# Side-chain swaps in a nanobody against peptidyl-tRNA hydrolase

The target was peptidyl-tRNA hydrolase from the Asgard group: MDLEEIITLELKQVLILRKDLKMSKGKAAAQASHAAVSAAIKMMRQNPALFNKWWNGGQMKVVLAVESETQLEEIESRIRRSGVFVAKINDAGRTQLPPGTTTALGIGPHNQLEIEKITSTLKLY

The starting nanobody, numbered sequentially along its chain, was: QVQLQESGGGLVQAGSSLRLACAATGSIRIFNAMGWYRQAPGKQRGMVAIIASGGRTLYADSVKGRFTISRDNAKNTVYLQMNSLKPEDTATYYCHAYLRRYIGGKEAKYNYWGQGTQVTVSS

This is the structural model for those sequences.
Amino acid sequence: MDLEEIITLELKQVLILRKDLKMSKGKAAAQASHAAVSAAIKMMRQNPALFNKWWNGGQMKVVLAVESETQLEEIESRIRRSGVFVAKINDAGRTQLPPGTTTALGIGPHNQLEIEKITSTLKLY
Amino acid sequence: QVQLQESGGGLVQAGSSLRLACAATGSIRIFNAMGWYRQAPGKQRGMVAIIASGGRTLYADSVKGRFTISRDNAKNTVYLQMNSLKPEDTATYYCHAYLRRYIGGKEAKYNYWGQGTQVTVSS
Repeated sequence: MDLEEIITLELKQVLILRKDLKMSKGKAAAQASHAAVSAAIKMMRQNPALFNKWWNGGQMKVVLAVESETQLEEIESRIRRSGVFVAKINDAGRTQLPPGTTTALGIGPHNQLEIEKITSTLKLY
Repeated sequence: QVQLQESGGGLVQAGSSLRLACAATGSIRIFNAMGWYRQAPGKQRGMVAIIASGGRTLYADSVKGRFTISRDNAKNTVYLQMNSLKPEDTATYYCHAYLRRYIGGKEAKYNYWGQGTQVTVSS
């Protein structure tokens, strides 16, 4: 086993937040938490083996930023087309945005390299 | 501007222990893997130990059971605990960090190396 082989086994959860909404630190943390829990529960039900490997392996997460609703929708669409579950998180009426505006996505847990093919252009939140 | 700074090398007697550390600066990203390689005079640089961001490890056969790699992702620091050192462990030890990204749909692989720290094990 070499370097490339060891990294191909890594699992992570990716959380994507709307930086353009300028959420407070506490609100961003809450939205990321909603995204993480929603995605994890779905994965626990649909692929318990993968979920347990990620869960028992330390629950690695990364939080990334998008700068617009359009960018978030583009990323969501690409992830869904790859066959990976995406949890959408909305914030009802606490901003000047319409109710039901998406604030965050929760992706995985899933293979790190497969997710990065889509998310690698995004910056850390 | 990634820089890797090794520390902890030195001259020790066979059977002793050393702990190497490598701190990475200048990166806002978690490296996909960090590790240690070593090179003795006249030899090719060889893998000693690797640790992936999720904690999975890989060791050279010659160090299994004696060396332990660990990392602190919050500090971008990797450690190598070296126990039961042998004269054949004498080498320059290099810290390595690996980053794999996709830029414009194309894969980019970045390898970063430290300057090396000398470990000398006398009989």

All structures and effects described here came from computation, and none was measured in an experiment.

## CDR2 and the neighboring loops

The first variant combined Ser53Leu in CDR2 with Tyr102Asn in CDR3 and was predicted to bind more weakly than the starting design. Originally, Ser53 lay against target Met60 and hydrogen-bonded to target Gln112, while Tyr102 rested on target Glu116 and Lys117, its backbone bonded to target Ser120. The variant could not be placed reliably on the target. Leucine lacks serine's hydroxyl and asparagine lacks tyrosine's broad ring, so either swap could have been responsible.

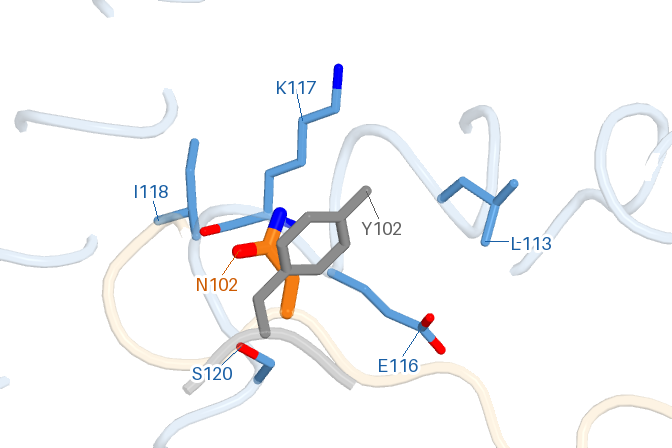
Tyr102Asn is laid onto the earlier pose, with the old side chain gray, the new one orange, and target residues including Glu116, Lys117 and Ser120 blue. In every panel, a dashed line is a polar contact in that particular model; the discussion ignores those that don't recur across predictions.

Pairing Gly54Gln in CDR2 with Lys106Glu in CDR3 left predicted binding about the same, and the starting design stayed. Gln54 kept glycine's backbone hydrogen bond to target Glu10, leaned on target Glu10 and Met60, and bonded to the backbone of target Leu11. Nearby, binder Ser53 switched its hydrogen bonding from target Gln112 to Glu10, and binder Arg56 lost its salt bridge to that glutamate. Gains and losses may have canceled out. Position 106 made no lasting contact with either charge.

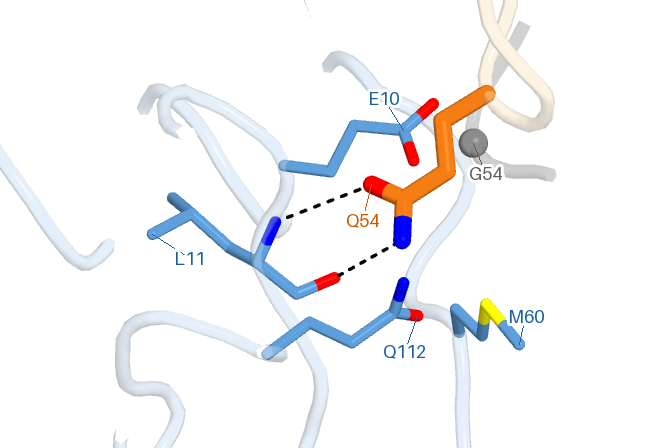
Gly54Gln is shown with target Glu10, Leu11, Met60 and Gln112.

## CDR1 and the contacts with the target's helices

With Arg29Tyr in CDR1, Leu58Ala in CDR2 and Glu107Leu in CDR3, the modelled interface improved, and this variant became the best design so far. Arg29 had hydrogen-bonded to the backbone of target Leu122, whereas Tyr29 only grazed target residues 120 to 122. Ala58 still touched target Met1 but no longer Asp2, and Leu107 brushed target Glu116.

Elsewhere, binder Ile50 reached target Ile6 and binder Arg100 gained a salt bridge to target Glu116, although binder Arg56 lost its bridge to target Glu10. Removing a negative charge near Glu116 may have helped, but the swaps could not be credited separately.

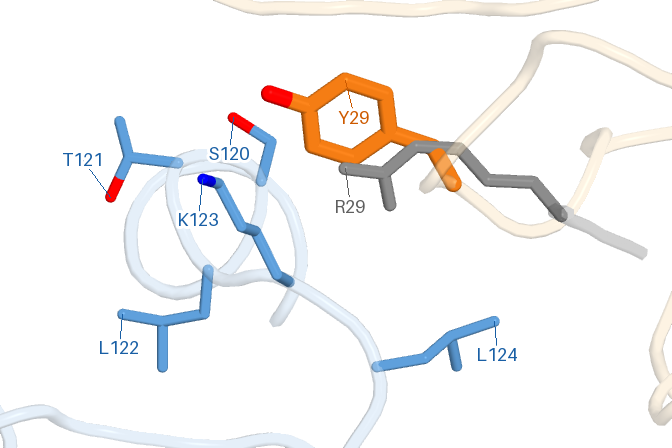
Arg29Tyr appears beside the target stretch from Ser120 to Leu124.

Ile50Thr in CDR2 and Arg100Lys in CDR3 were together predicted to impair binding and were dropped. Ile50 had nestled against target Leu3 and Ile6, while Arg100 bridged target Glu4 and Glu116 and lay along target Ile7 and Leu113. No dependable binding geometry emerged for the variant. Threonine may have been too small and polar for the hydrophobic patch, or lysine less able than arginine's wide guanidinium group to span both glutamates.

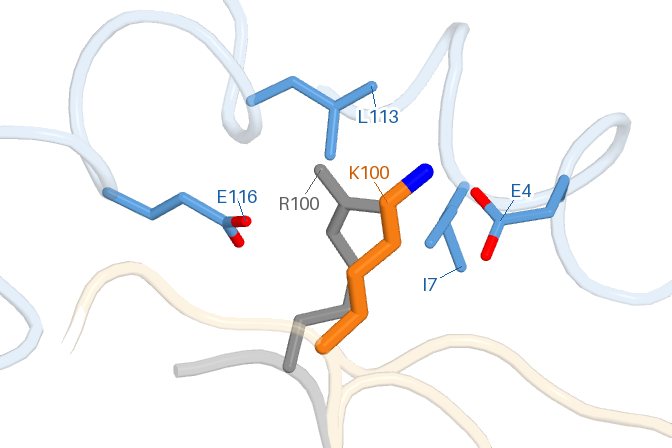
Arg100Lys is overlaid on the earlier pose among target Glu4, Ile7, Leu113 and Glu116.

The single CDR1 swap Phe31Ile was predicted to boost binding greatly and was carried forward. Neither side chain made steady contact with the target, but the neighboring residues changed their contacts. Binder Ile28 gained a backbone-to-backbone hydrogen bond with target Leu124, and binder Tyr29 settled onto target Leu122. Meanwhile, binder Ile30 and Asn32 lost their packing against target Leu124 and Ile7, respectively. The smaller, branched isoleucine plausibly let the loop fit the target's C-terminal end better, which illustrates how a residue can matter without touching the target.

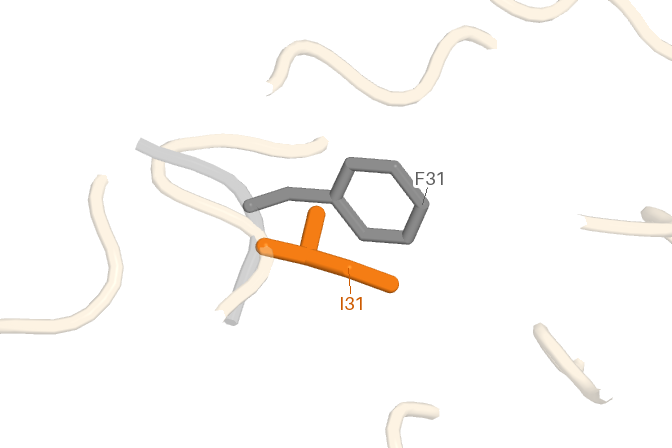
Phe31Ile is shown with no target residue near enough to draw.

Predicted binding fell sharply when Asn32Ser in CDR1 was combined with Tyr102Leu and Lys109Asp in CDR3, and the variant was discarded.

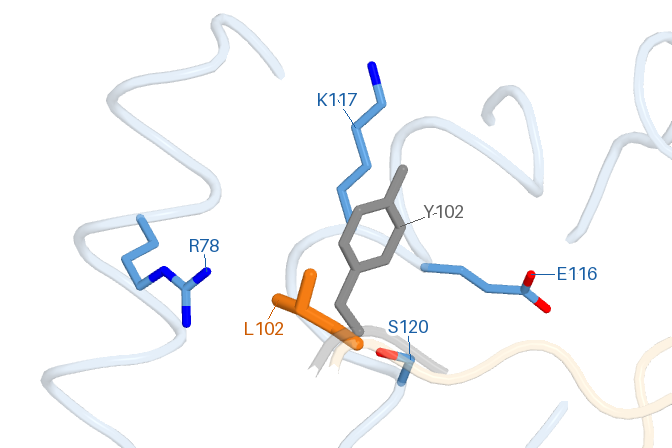
Tyr102Leu is shown with target Arg78, Glu116, Lys117 and Ser120.

## The rim of the interface

Asn111His in CDR3 made no appreciable difference to predicted binding and was not kept. Asparagine had no stable partner on the target, and histidine only skimmed target Leu3, apparently too lightly to matter.

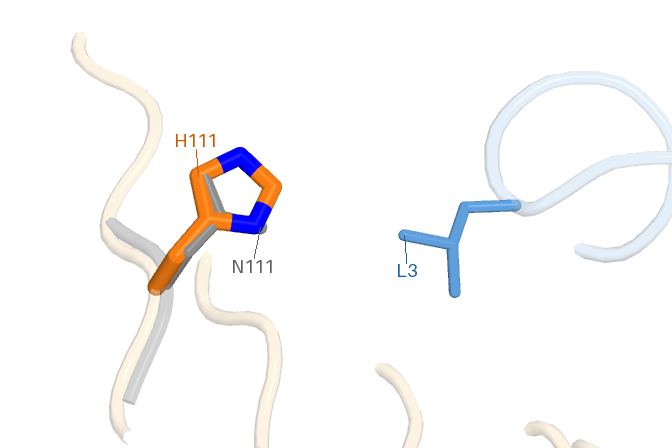
Asn111His appears next to target Leu3.

A variant carrying Tyr29Ser and Gly54Gln was predicted to bind more weakly and was set aside. Tyr29 had covered target Leu122 and Lys123, but the nanobody shifted, leaving Ser29 in faint contact with target Met60 and Lys61. Binder Ile28 lost its hold on target Lys123 and Leu124, and binder Ile30 left target Val62. New contacts, including those of Gln54 with target Glu10 and Leu11, did not compensate. Since Gln54 had been tolerated in an earlier pairing, losing the ring at position 29 was the likelier cause.

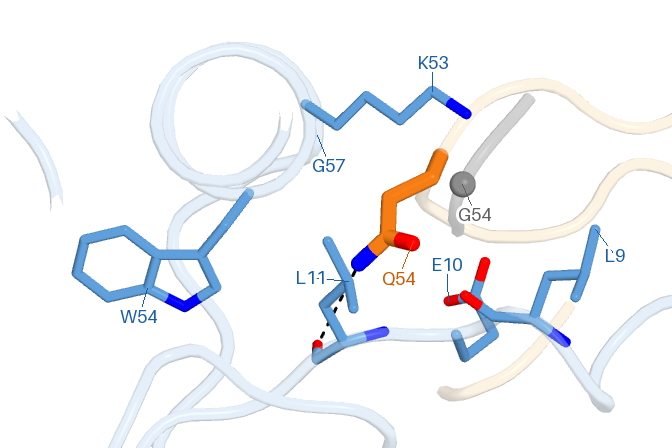
Gly54Gln is shown near target Leu9, Glu10 and Leu11, with the old binder laid onto the new pose.

## Around target Glu116 and Glu10

After Tyr102Trp, the modelled interface was about as good as before, so tyrosine stayed. Tryptophan preserved the packing against target Glu116 and Lys117 and the backbone bond to target Ser120, and it added a hydrogen bond to Glu116. Either aromatic ring seemed to cover this helical surface adequately, and the extra bond brought no evident benefit.

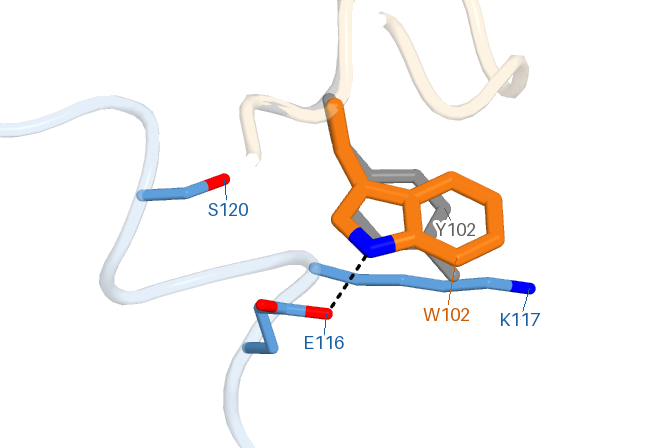
Tyr102Trp is drawn with target Glu116, Lys117 and Ser120.

Arg100Asn, made alone, was predicted to diminish binding severely and was rejected. Arginine had formed salt bridges with target Glu4 and Glu116 while lying against target Ile7. The short, neutral asparagine lost these bridges and scarcely reached the surface, and binder Tyr98 also lost its hydrogen bond to target Glu4. This acidic site appeared to need reach and positive charge, and the earlier lysine variant left open whether only arginine would do.

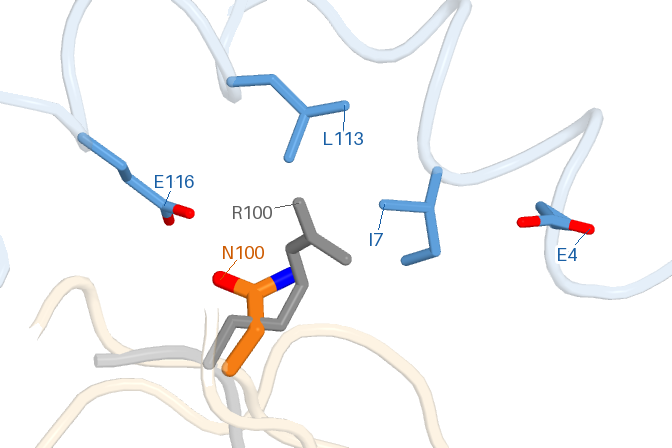
Arg100Asn is shown among target Glu4, Ile7, Leu113 and Glu116.

Gly54Ser in CDR2 with Ala108Val in CDR3 was predicted to improve binding, and both swaps entered the best design so far. Ser54 retained the backbone hydrogen bond to target Glu10, also bonded to it through its hydroxyl, and touched target Met60. Binder Ser53 came to rest on Met60 too, while giving up hydrogen bonds to target Glu10 and Lys12. Position 108 had no steady contact before or after. The contacts pointed toward serine as the useful change, although no variant isolated it.

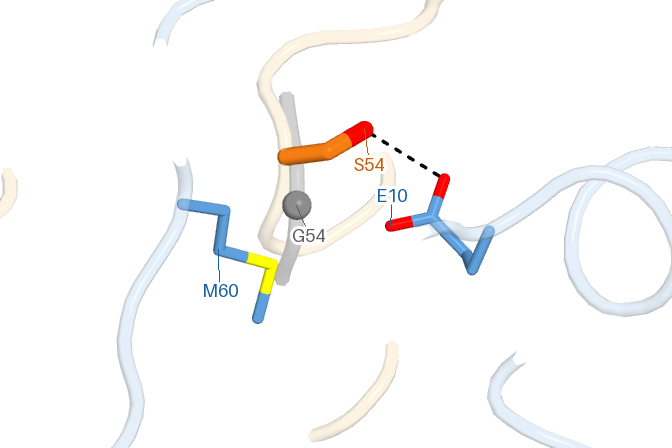
Gly54Ser appears with target Glu10 and Met60.

## The target's C-terminal stretch and the CDR3 loop

Tyr29Phe left predicted binding essentially unchanged and was not adopted. Phenylalanine lay against target Leu122 and Lys123 just as tyrosine had, suggesting that the ring mattered more than the hydroxyl.

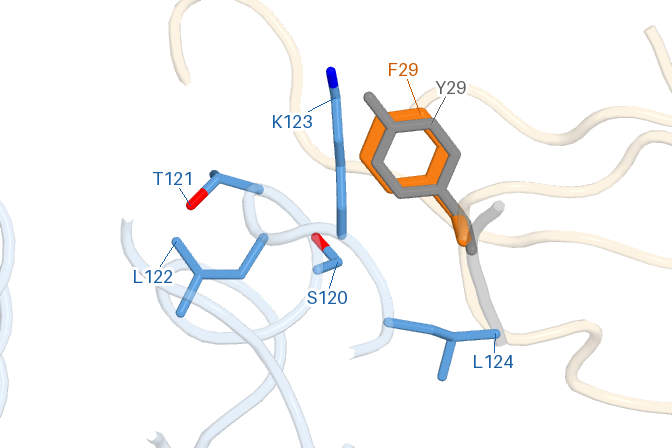
Tyr29Phe is drawn alongside target residues Ser120 through Leu124.

With Tyr102Gly and Tyr110Asn in CDR3, the modelled interface deteriorated, and neither swap was retained. Gly102 lost the ring's packing against target Glu116 and Lys117, and its backbone bonded to target Glu116 instead of Ser120. The nanobody shifted, breaking contacts of binder Ile28 and Tyr29 with the target's C-terminal end. Position 110 had no persistent contact in either form. The missing ring at 102 offered the most direct explanation, though either swap might have altered the loop's shape.

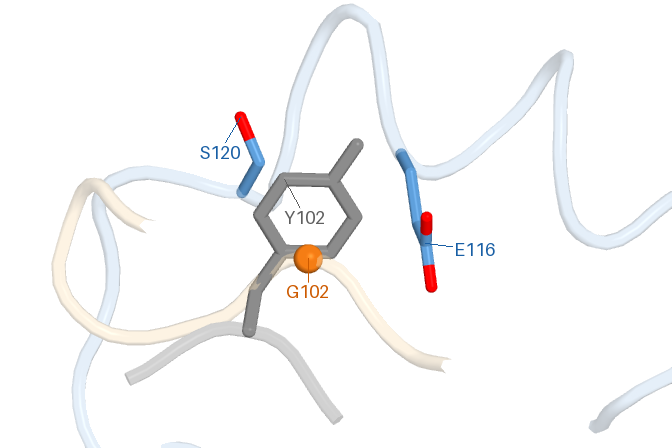
Tyr102Gly is shown with target Glu116 and Ser120, with the old binder superimposed on the new pose.

The CDR3 swaps Ile103Pro and Asn111His were predicted to impair binding and were left behind. Neither residue at 103 engaged the target steadily, and His111 again just brushed target Leu3. Some contacts formed elsewhere, but binder Ala52, Arg56 and Tyr98 lost packing against target Glu10, Leu9 and Ile7, respectively. Because Asn111His alone had been neutral, suspicion fell on proline, which restricts the backbone, here immediately beside binder Tyr102.

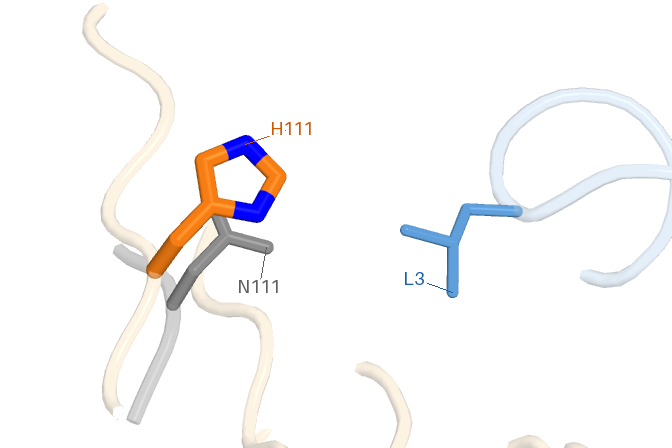
Asn111His is drawn with target Leu3.

Combining Ile103Pro with Tyr110Asn gave a variant predicted to bind far more weakly, so the best design so far stood. Neither position touched the target consistently before or after, and the contacts did not explain the drop. Both swaps had appeared in other unfavorable variants, hinting that the original residues supported the shape of CDR3.

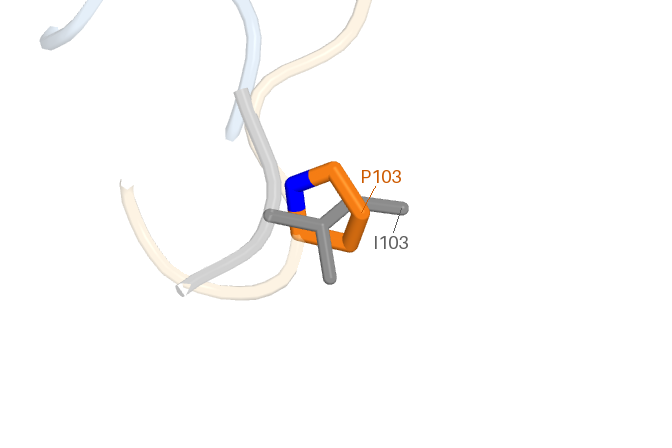
Ile103Pro is shown without target residues, as none lies close enough.

## The interface as a whole

The best design overall carried Arg29Tyr, Phe31Ile, Gly54Ser, Leu58Ala, Glu107Leu and Ala108Val. Its interface was modelled with confidence, and it was predicted to bind much more tightly than the starting nanobody.

Its sequence was: QVQLQESGGGLVQAGSSLRLACAATGSIYIINAMGWYRQAPGKQRGMVAIIASSGRTAYADSVKGRFTISRDNAKNTVYLQMNSLKPEDTATYYCHAYLRRYIGGKLVKYNYWGQGTQVTVSS

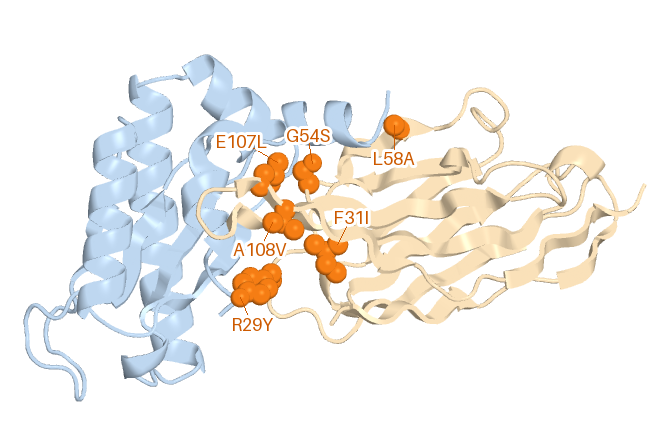
The whole final complex is shown with the target pale blue, the binder pale orange, and side chains that differ from the start as orange spheres.

For this target, the predictions favored arginine at binder position 100, between target Glu4 and Glu116, with binder Tyr98 and Lys109 also engaging Glu4. The target's hydrophobic Leu3, Ile6 and Ile7 were met by binder Ile50 and the ring of Tyr98. Aromatic side chains suited binder position 102 (tyrosine or tryptophan), against target Glu116 and Lys117, and position 29 (tyrosine or phenylalanine), against target Leu122 and Lys123. Small, polar serines at binder positions 53 and 54 fitted beside target Met60 and Glu10, while isoleucine at 31 appeared to help CDR1 indirectly.

The predictions argued most clearly against a short, neutral residue at position 100. Less certainly, because the swaps came in combinations, they disfavored removing the rings at 29 or 102, putting a polar residue at 50 or an acid at 109, and disturbing CDR3 with proline at 103 or asparagine at 110.